Side-chain substitutions in a minibinder for a bacterial transcriptional regulator

The starting design is a 78-residue minibinder modelled against a bacterial transcriptional regulator.

Target sequence: MTERADVVTLTYLVYDSSLESEVMEFLSDFEIRHFTQWLDILGKGGHSEPRLNSHTWPGTNHVVAILADKATEDHLYTLVAHVRKKTPGVGIKAFTVPVLRHS

Starting design: MEELARRTFRMIDEETDTKVTIVLFQDEDGKNYLVFIFVERDLNDDDGDEDVDVFVPEVDPDDEFFQIIKEYILSENN

Predicted structure:
Amino acid sequence: MTERADVVTLTYLVYDSSLESEVMEFLSDFEIRHFTQWLDILGKGGHSEPRLNSHTWPGTNHVVAILADKATEDHLYTLVAHVRKKTPGVGIKAFTVPVLRHS
Amino acid sequence: MEELARRTFRMIDEETDTKVTIVLFQDEDGKNYLVFIFVERDLNDDDGDEDVDVFVPEVDPDDEFFQIIKEYILSENN
Repeated sequence: MTERADVVTLTYLVYDSSLESEVMEFLSDFEIRHFTQWLDILGKGGHSEPRLNSHTWPGTNHVVAILADKATEDHLYTLVAHVRKKTPGVGIKAFTVPVLRHS
Repeated sequence: MEELARRTFRMIDEETDTKVTIVLFQDEDGKNYLVFIFVERDLNDDDGDEDVDVFVPEVDPDDEFFQIIKEYILSENN
């Protein structure tokens, strides 16, 4: 018995702009059309101890919000893991929120 | 600028322990902003360092995706 076969979630993906081609290729490969993108987001961060004097690298970041089913969500996290392994040191982060029922 | 709500949750896998805080702000003109705060520790790096990253996408109040995350932030605990 299947209760909610078309359950979707919203995933926010924040990544260094150097990854733009890889992220866009992923979206294309999975025919994801339900997304919104923000470019040139200022990121402030770094290790807690090293930031005593604003040694933070304020890189250019992009954000994509993707509304997708659970299979695609799983692939998004596989993408994140793959990028971290292939290009260590390049920033990529993701989080997922549930979609509350609304029309 | 006023903070309307915030919500914090934690994501843990074998590689990282991440605390995510999402903050909803609204300015005097009714414009909405999201603030994503990531506090991440690499579980394979015993230095104990935390990566704190803050991102501030400006959001369109009519954006479908913003409405979804806004309802998430507001619907659980106050």

All structures here are computed, and each effect on binding is a judgement drawn from a predicted interface, with nothing measured.

The binder's fourth strand pairs with a target strand, Val52 and Val54 making backbone hydrogen bonds to target Gly46 and Lys44. Binder Phe9, Met11, Val20, Ile22, Phe36 and Phe38 gather around target Phe95, while binder Glu40 and Asp53 form salt bridges with target Lys93. The binder's helix lays Phe65, Ile68, Ile69 and Tyr72 across the target's sheet. Each candidate carries substitutions in the binder and is compared with the parent sequence, the best design up to that point.

1. Pro57→Met is predicted to be beneficial. Proline in this fourth-strand position touches only target Ile41, whereas methionine also reaches Trp38 and Val63. Binder Val56 gains a backbone hydrogen bond to target Leu42, and binder Phe65 gains one to target Tyr12. The longer, flexible side chain probably fills a hydrophobic space, and removing proline may let the strand pair more regularly. This candidate becomes the parent sequence.

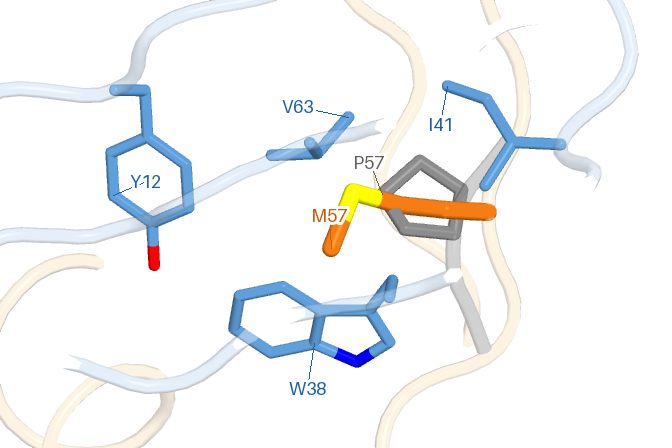
Pro57→Met beside target Tyr12, Trp38, Ile41 and Val63, with the old side chain gray, the new one orange and target residues blue. In every panel, a dashed line is a polar contact in that particular model; only those that persist from model to model count as bonds in the text.

2. Glu58→Leu/Phe66→Leu is predicted to be neutral. Residue 58 goes from grazing target Trp38 to hydrogen bonding with it through the backbone, which needs no particular side chain. Helix residue 66 only brushes target Tyr12 in either form, and binder Phe65 loses its bond to that tyrosine. The parent sequence is kept.

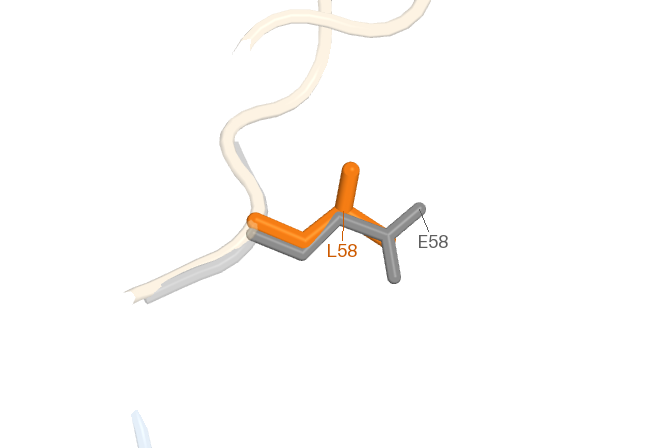
Glu58→Leu, with no target residue near enough to be drawn.

3. Phe36→Tyr/Phe66→Val gives a poorer predicted binder and is discarded. In the third strand, tyrosine keeps the contacts with target Tyr12 and Phe95 but loses Val14, while Val66 now meets target Trp38. A hydroxyl may be awkward in the largely nonpolar surroundings of position 36, although the valine could also be responsible.

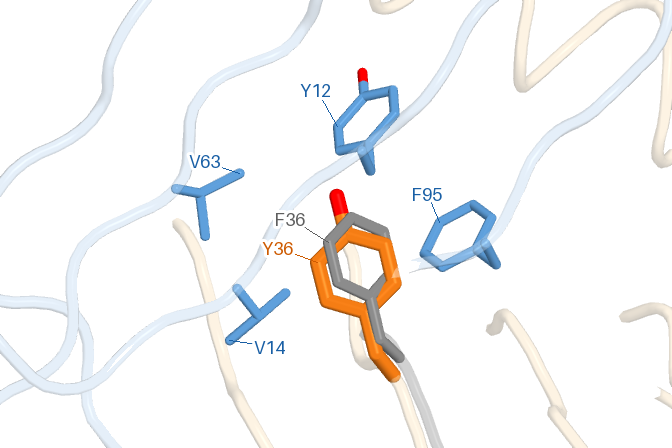
Phe36→Tyr with target Tyr12, Val14, Val63 and Phe95.

4. Asp63→Asn/Tyr72→Trp is predicted to be beneficial. Loop residue 63 sheds its charge but remains only loosely in touch with target Thr36 and Trp38. In the helix, tryptophan lies against target Val97 and Pro98 as tyrosine did, and its larger ring may cover them more fully. Binder Met11 also gains contact with target Ala94, and binder Phe65 with target Ile66. Neither substitution can be credited alone, and both enter the parent sequence.

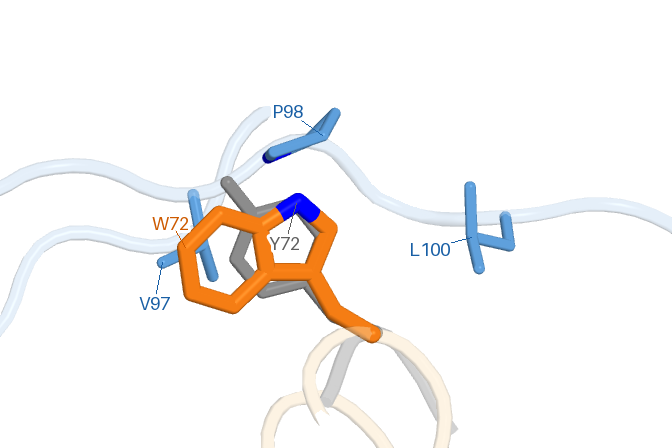
Tyr72→Trp with target Val97, Pro98 and Leu100.

5. With Asp45→Ser/Phe65→His, predicted binding is essentially unchanged. Loop residue 45 makes no lasting contact in either form. His65 retains target Leu10, Phe35, Thr36 and Ala65 and the backbone bond to Tyr12, but gives up His34, Ile66 and Leu67. Both His65 and binder Asn63 now hydrogen bond to target Thr36, perhaps offsetting the lost packing. Neither substitution is retained.

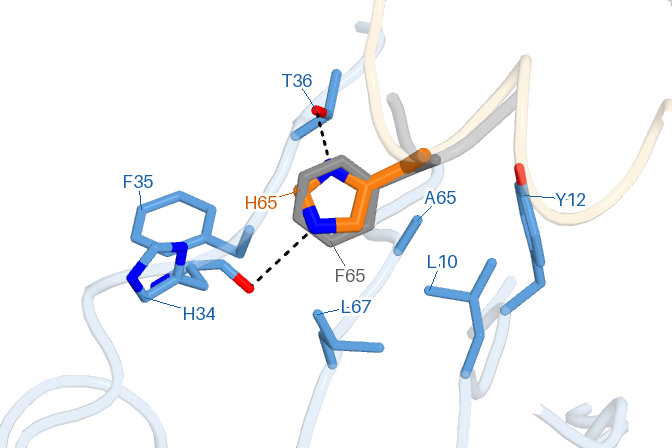
Phe65→His among target Leu10, Tyr12, His34, Phe35, Thr36, Ala65 and Leu67.

6. Asp53→Asn is predicted to be neutral. The amide still rests against target Lys93 but cannot form the salt bridge. That charge pair therefore seems dispensable, possibly because binder Glu40 also serves this lysine. The parent sequence keeps its aspartate.

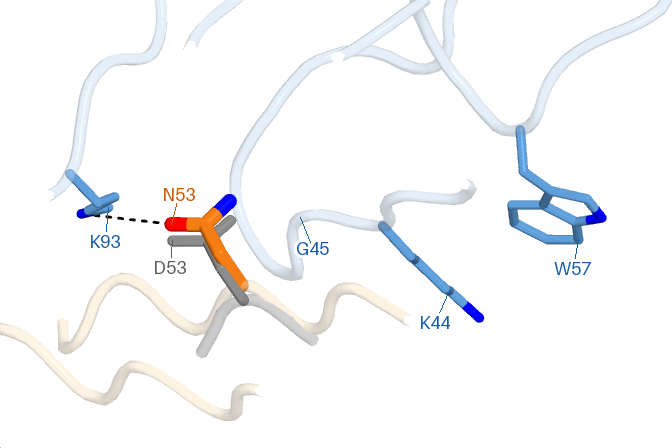
Asp53→Asn with target Lys44, Gly45, Trp57 and Lys93.

7. Val56→Thr/Glu71→Leu is likewise predicted to be neutral. Threonine, β-branched like valine and well suited to a strand, preserves the backbone pairing with target Leu42. In the helix, Leu71 keeps the contact with target Leu100 but loses glutamate's hydrogen bond to His102, apparently at little cost. The parent sequence stands.

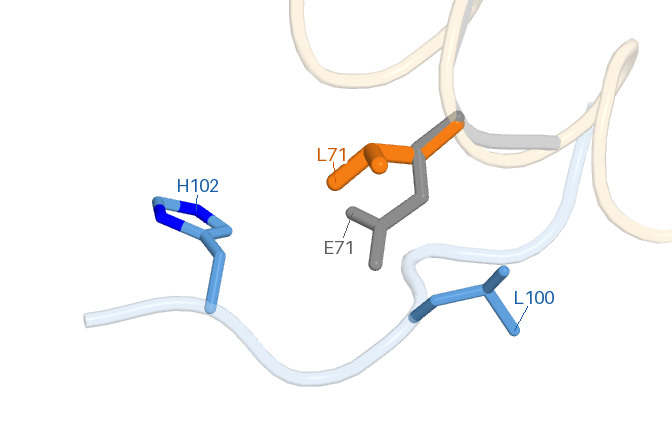
Glu71→Leu beside target Leu100 and His102.

8. Asp49→Glu/Phe65→His is neither a better nor a poorer predicted binder. Binder Asp49 lies in a loop against the like-charged Glu49 of the target, whereas the longer glutamate forms a salt bridge with target Arg51. His65 again trades some packing for a hydrogen bond to target Thr36. Since histidine also appears in the neutral candidate 5, the new salt bridge probably adds little. The pair is set aside.

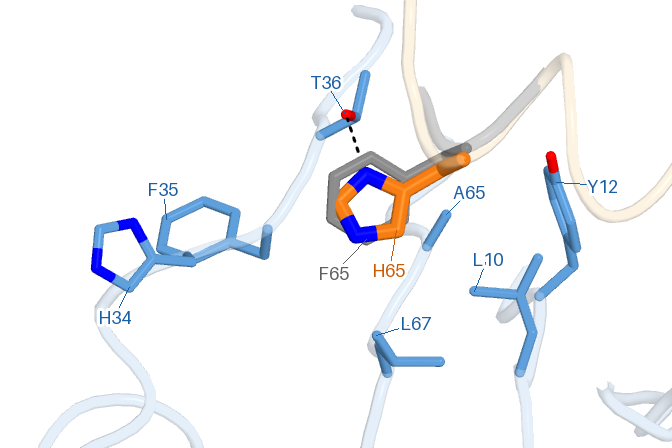
Phe65→His with target Leu10, Tyr12, His34, Phe35, Thr36, Ala65 and Leu67.

9. Phe36→Lys/Asn63→Trp is predicted to be strongly deleterious and is rejected. The binder can no longer be placed reliably on the target, so new contacts cannot be read. Lysine would put a charge where phenylalanine meets target Tyr12, Val14 and Phe95, and tryptophan would add bulk near target Thr36 and Trp38. Either could disrupt the fit.

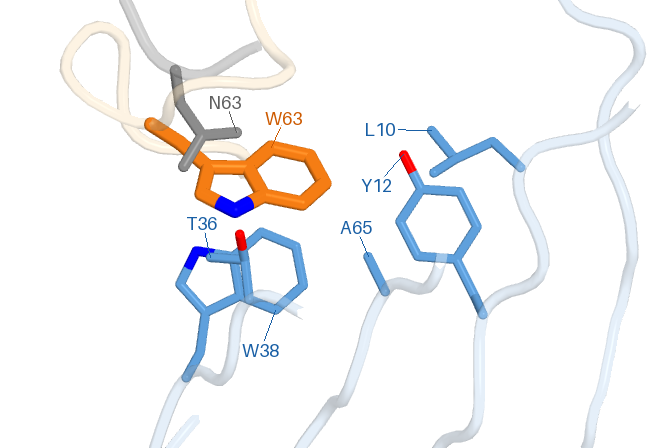
Asn63→Trp with target Leu10, Tyr12, Thr36, Trp38 and Ala65.

10. Glu50→Arg/Phe65→Ile yields a poorer predicted binder. Loop residue 50 loses only a glancing contact with target Ser48. Ile65 keeps target Leu10, Phe35 and Thr36 but loses His34, Ala65, Ile66, Leu67 and the backbone bond to Tyr12. Given the tolerance for histidine, this site may prefer a flat ring to a branched chain, though the charge reversal at 50 is not tested separately. The parent sequence is unchanged.

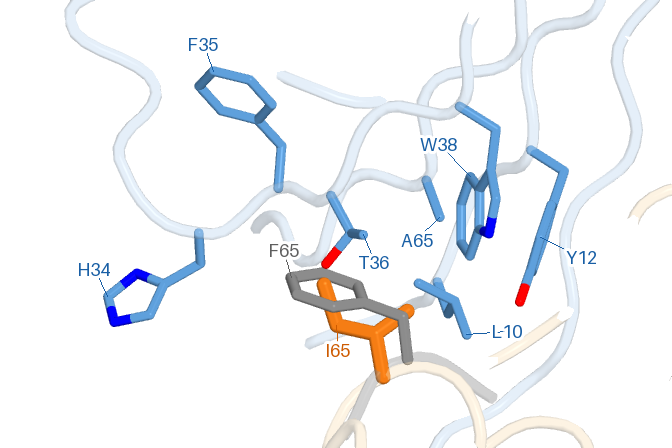
Phe65→Ile with target Leu10, Tyr12, His34, Phe35, Thr36, Trp38 and Ala65.

11. The combination Asp45→Leu/Val59→Phe is predicted to be deleterious and is dropped. Residue 45 stays clear of the target. In the loop before the helix, Phe59 adds target Tyr12 to valine's contact with Trp38, but binder Met57 loses its own contact with Tyr12, and binder Phe65 loses target Ile66. The ring may crowd well-placed neighbours, or an exposed leucine at 45 may be unfavourable.

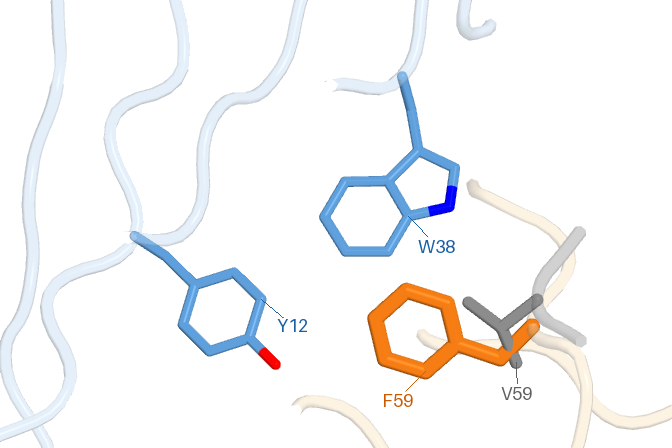
Val59→Phe beside target Tyr12 and Trp38.

12. Val54→Ile/Glu64→Leu has no appreciable predicted effect. Isoleucine maintains the backbone pairing with target Lys44, as expected of another β-branched residue. At the start of the helix, Leu64 forfeits the hydrogen bond to target His34 and merely grazes Leu67, which suggests that the bond contributes little. Neither substitution is carried forward.

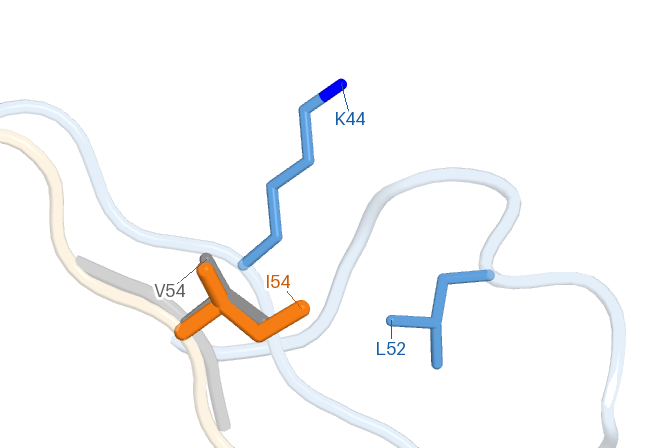
Val54→Ile with target Lys44 and Leu52.

13. Asp49→Thr/Glu58→Leu is predicted to be neutral. Thr49 makes no persistent contact, so the like-charge encounter with target Glu49 disappears without evident benefit. Leu58 again bonds to target Trp38 through its backbone, as Glu58 itself does in several other candidates. The parent sequence is retained.

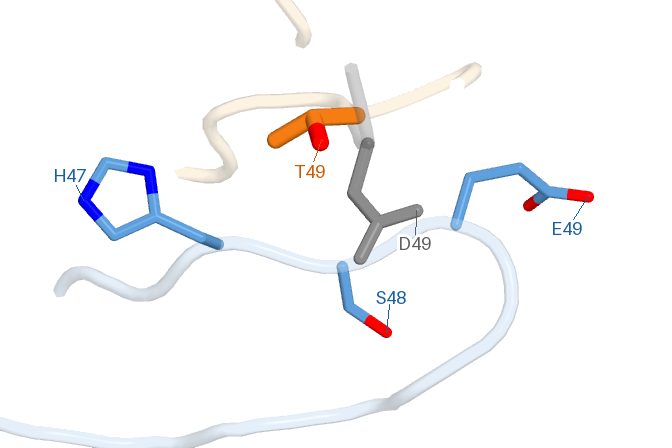
Asp49→Thr near target His47, Ser48 and Glu49.

14. Phe36→Glu/Val56→Phe makes a much poorer predicted binder and is discarded. Glu36 abandons target Tyr12, Val14 and Phe95, and neighbouring binder Phe38 loses target Lys93 and Phe95. Phe56 only skims target Ile41 and Leu42, without the backbone pairing, and binder Arg41 comes close to the like-charged target Lys93. Together with candidate 9, this suggests that position 36 cannot accommodate a charge, though both candidates also carry a second, bulky substitution.

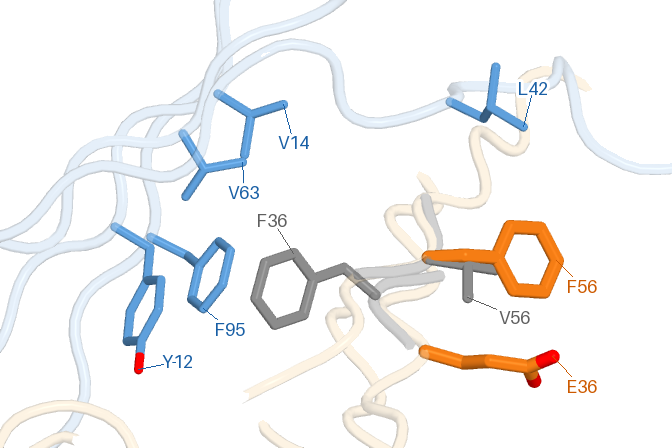
Val56→Phe and Phe36→Glu with target Tyr12, Val14, Leu42, Val63 and Phe95.

15. For Glu64→Gln/Glu71→Asp, the predicted effect is neutral. Gln64 loses the hydrogen bond to target His34, and the shorter Asp71 loses the one to target His102 while drawing back from Leu100. As in candidates 7 and 12, these peripheral bonds appear expendable. Both glutamates remain in the parent sequence.

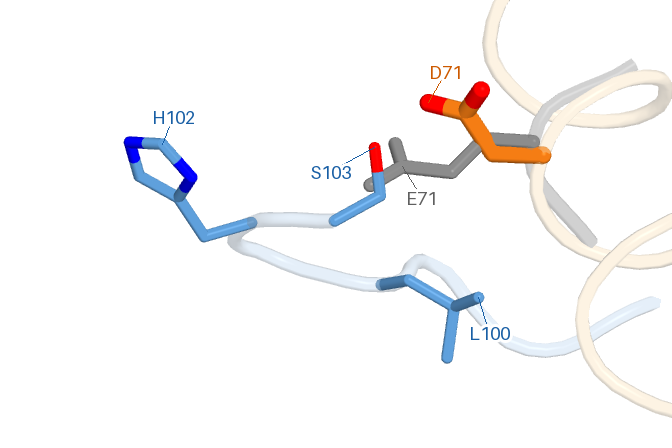
Glu71→Asp near target Leu100, His102 and Ser103.

16. Met11→Gln/Ile69→Leu produces a better predicted binder. In the first strand, methionine simply rests against target Ala94 and Phe95, whereas glutamine keeps the Phe95 contact and hydrogen bonds to the backbone of Ala94 and Thr96. Its amide plausibly satisfies exposed backbone groups along the edge of the target's sheet. Leu69 touches target Tyr12, Phe95 and Val97 as isoleucine did and may suit the helix better, while binder Asn63 settles against target Trp38. The contributions cannot be separated, and the pair joins the parent sequence.

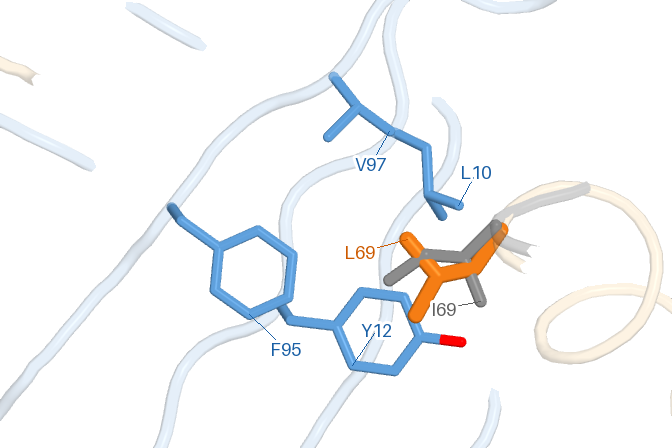
Ile69→Leu with target Leu10, Tyr12, Phe95 and Val97.

17. Thr16→Leu/Phe36→Ile is predicted to be neutral. Residue 16, in the second strand, stays at the fringe of target Arg84. Ile36 holds target Phe95 but loses Tyr12 and Val14, while binder Phe38 gains target Ala94. Since this smaller side chain is tolerated, nonpolar character seems to matter more at 36 than an aromatic ring. The parent sequence is kept.

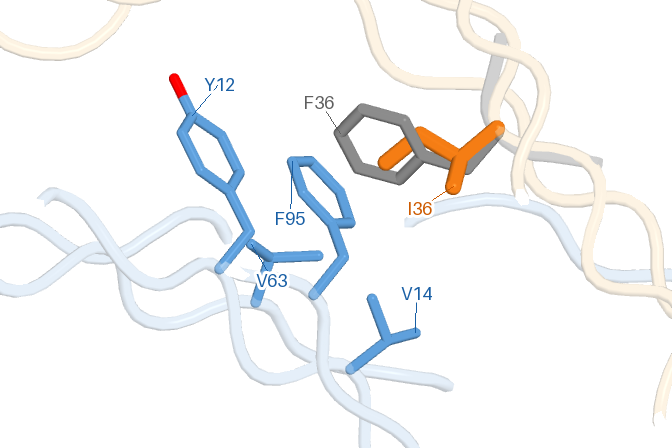
Phe36→Ile with target Tyr12, Val14, Val63 and Phe95.

The best design overall is candidate 16, which differs from the start by Met11→Gln/Pro57→Met/Asp63→Asn/Ile69→Leu/Tyr72→Trp. It is a far better predicted binder than the starting design, and its interface is modelled with confidence.

Final design: MEELARRTFRQIDEETDTKVTIVLFQDEDGKNYLVFIFVERDLNDDDGDEDVDVFVMEVDPDNEFFQILKEWILSENN

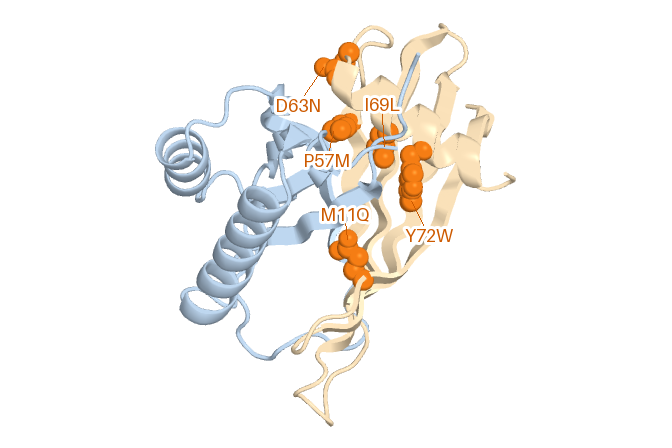
The final complex, with the target pale blue, the binder pale orange and side chains that differ from the start as orange spheres.

For this target, the predictions favour a paired strand beside broad hydrophobic coverage. Binder positions 52, 54 and 56 bond to the backbone of target Gly46, Lys44 and Leu42, and β-branched residues suit them. Position 57 does better with methionine than proline, reaching target Tyr12, Trp38, Ile41 and Val63. Target Phe95 is enclosed by nonpolar side chains at binder positions 9, 20, 22, 36, 38 and 69, with phenylalanine or isoleucine acceptable at 36. In the helix, position 65 favours a flat ring, either phenylalanine or histidine. Glutamine at 11, bonding to the target backbone, and tryptophan at 72, over target Val97 and Pro98, belong to the best combination, although each arrived with a partner.

The predictions argue against charged or polar groups at 36, isoleucine at 65 and large rings at 56, 59 or 63, with the caution that each was tested alongside another substitution. Adjusting the peripheral salt bridges and hydrogen bonds at 49, 53, 64 and 71 is expected to change binding little.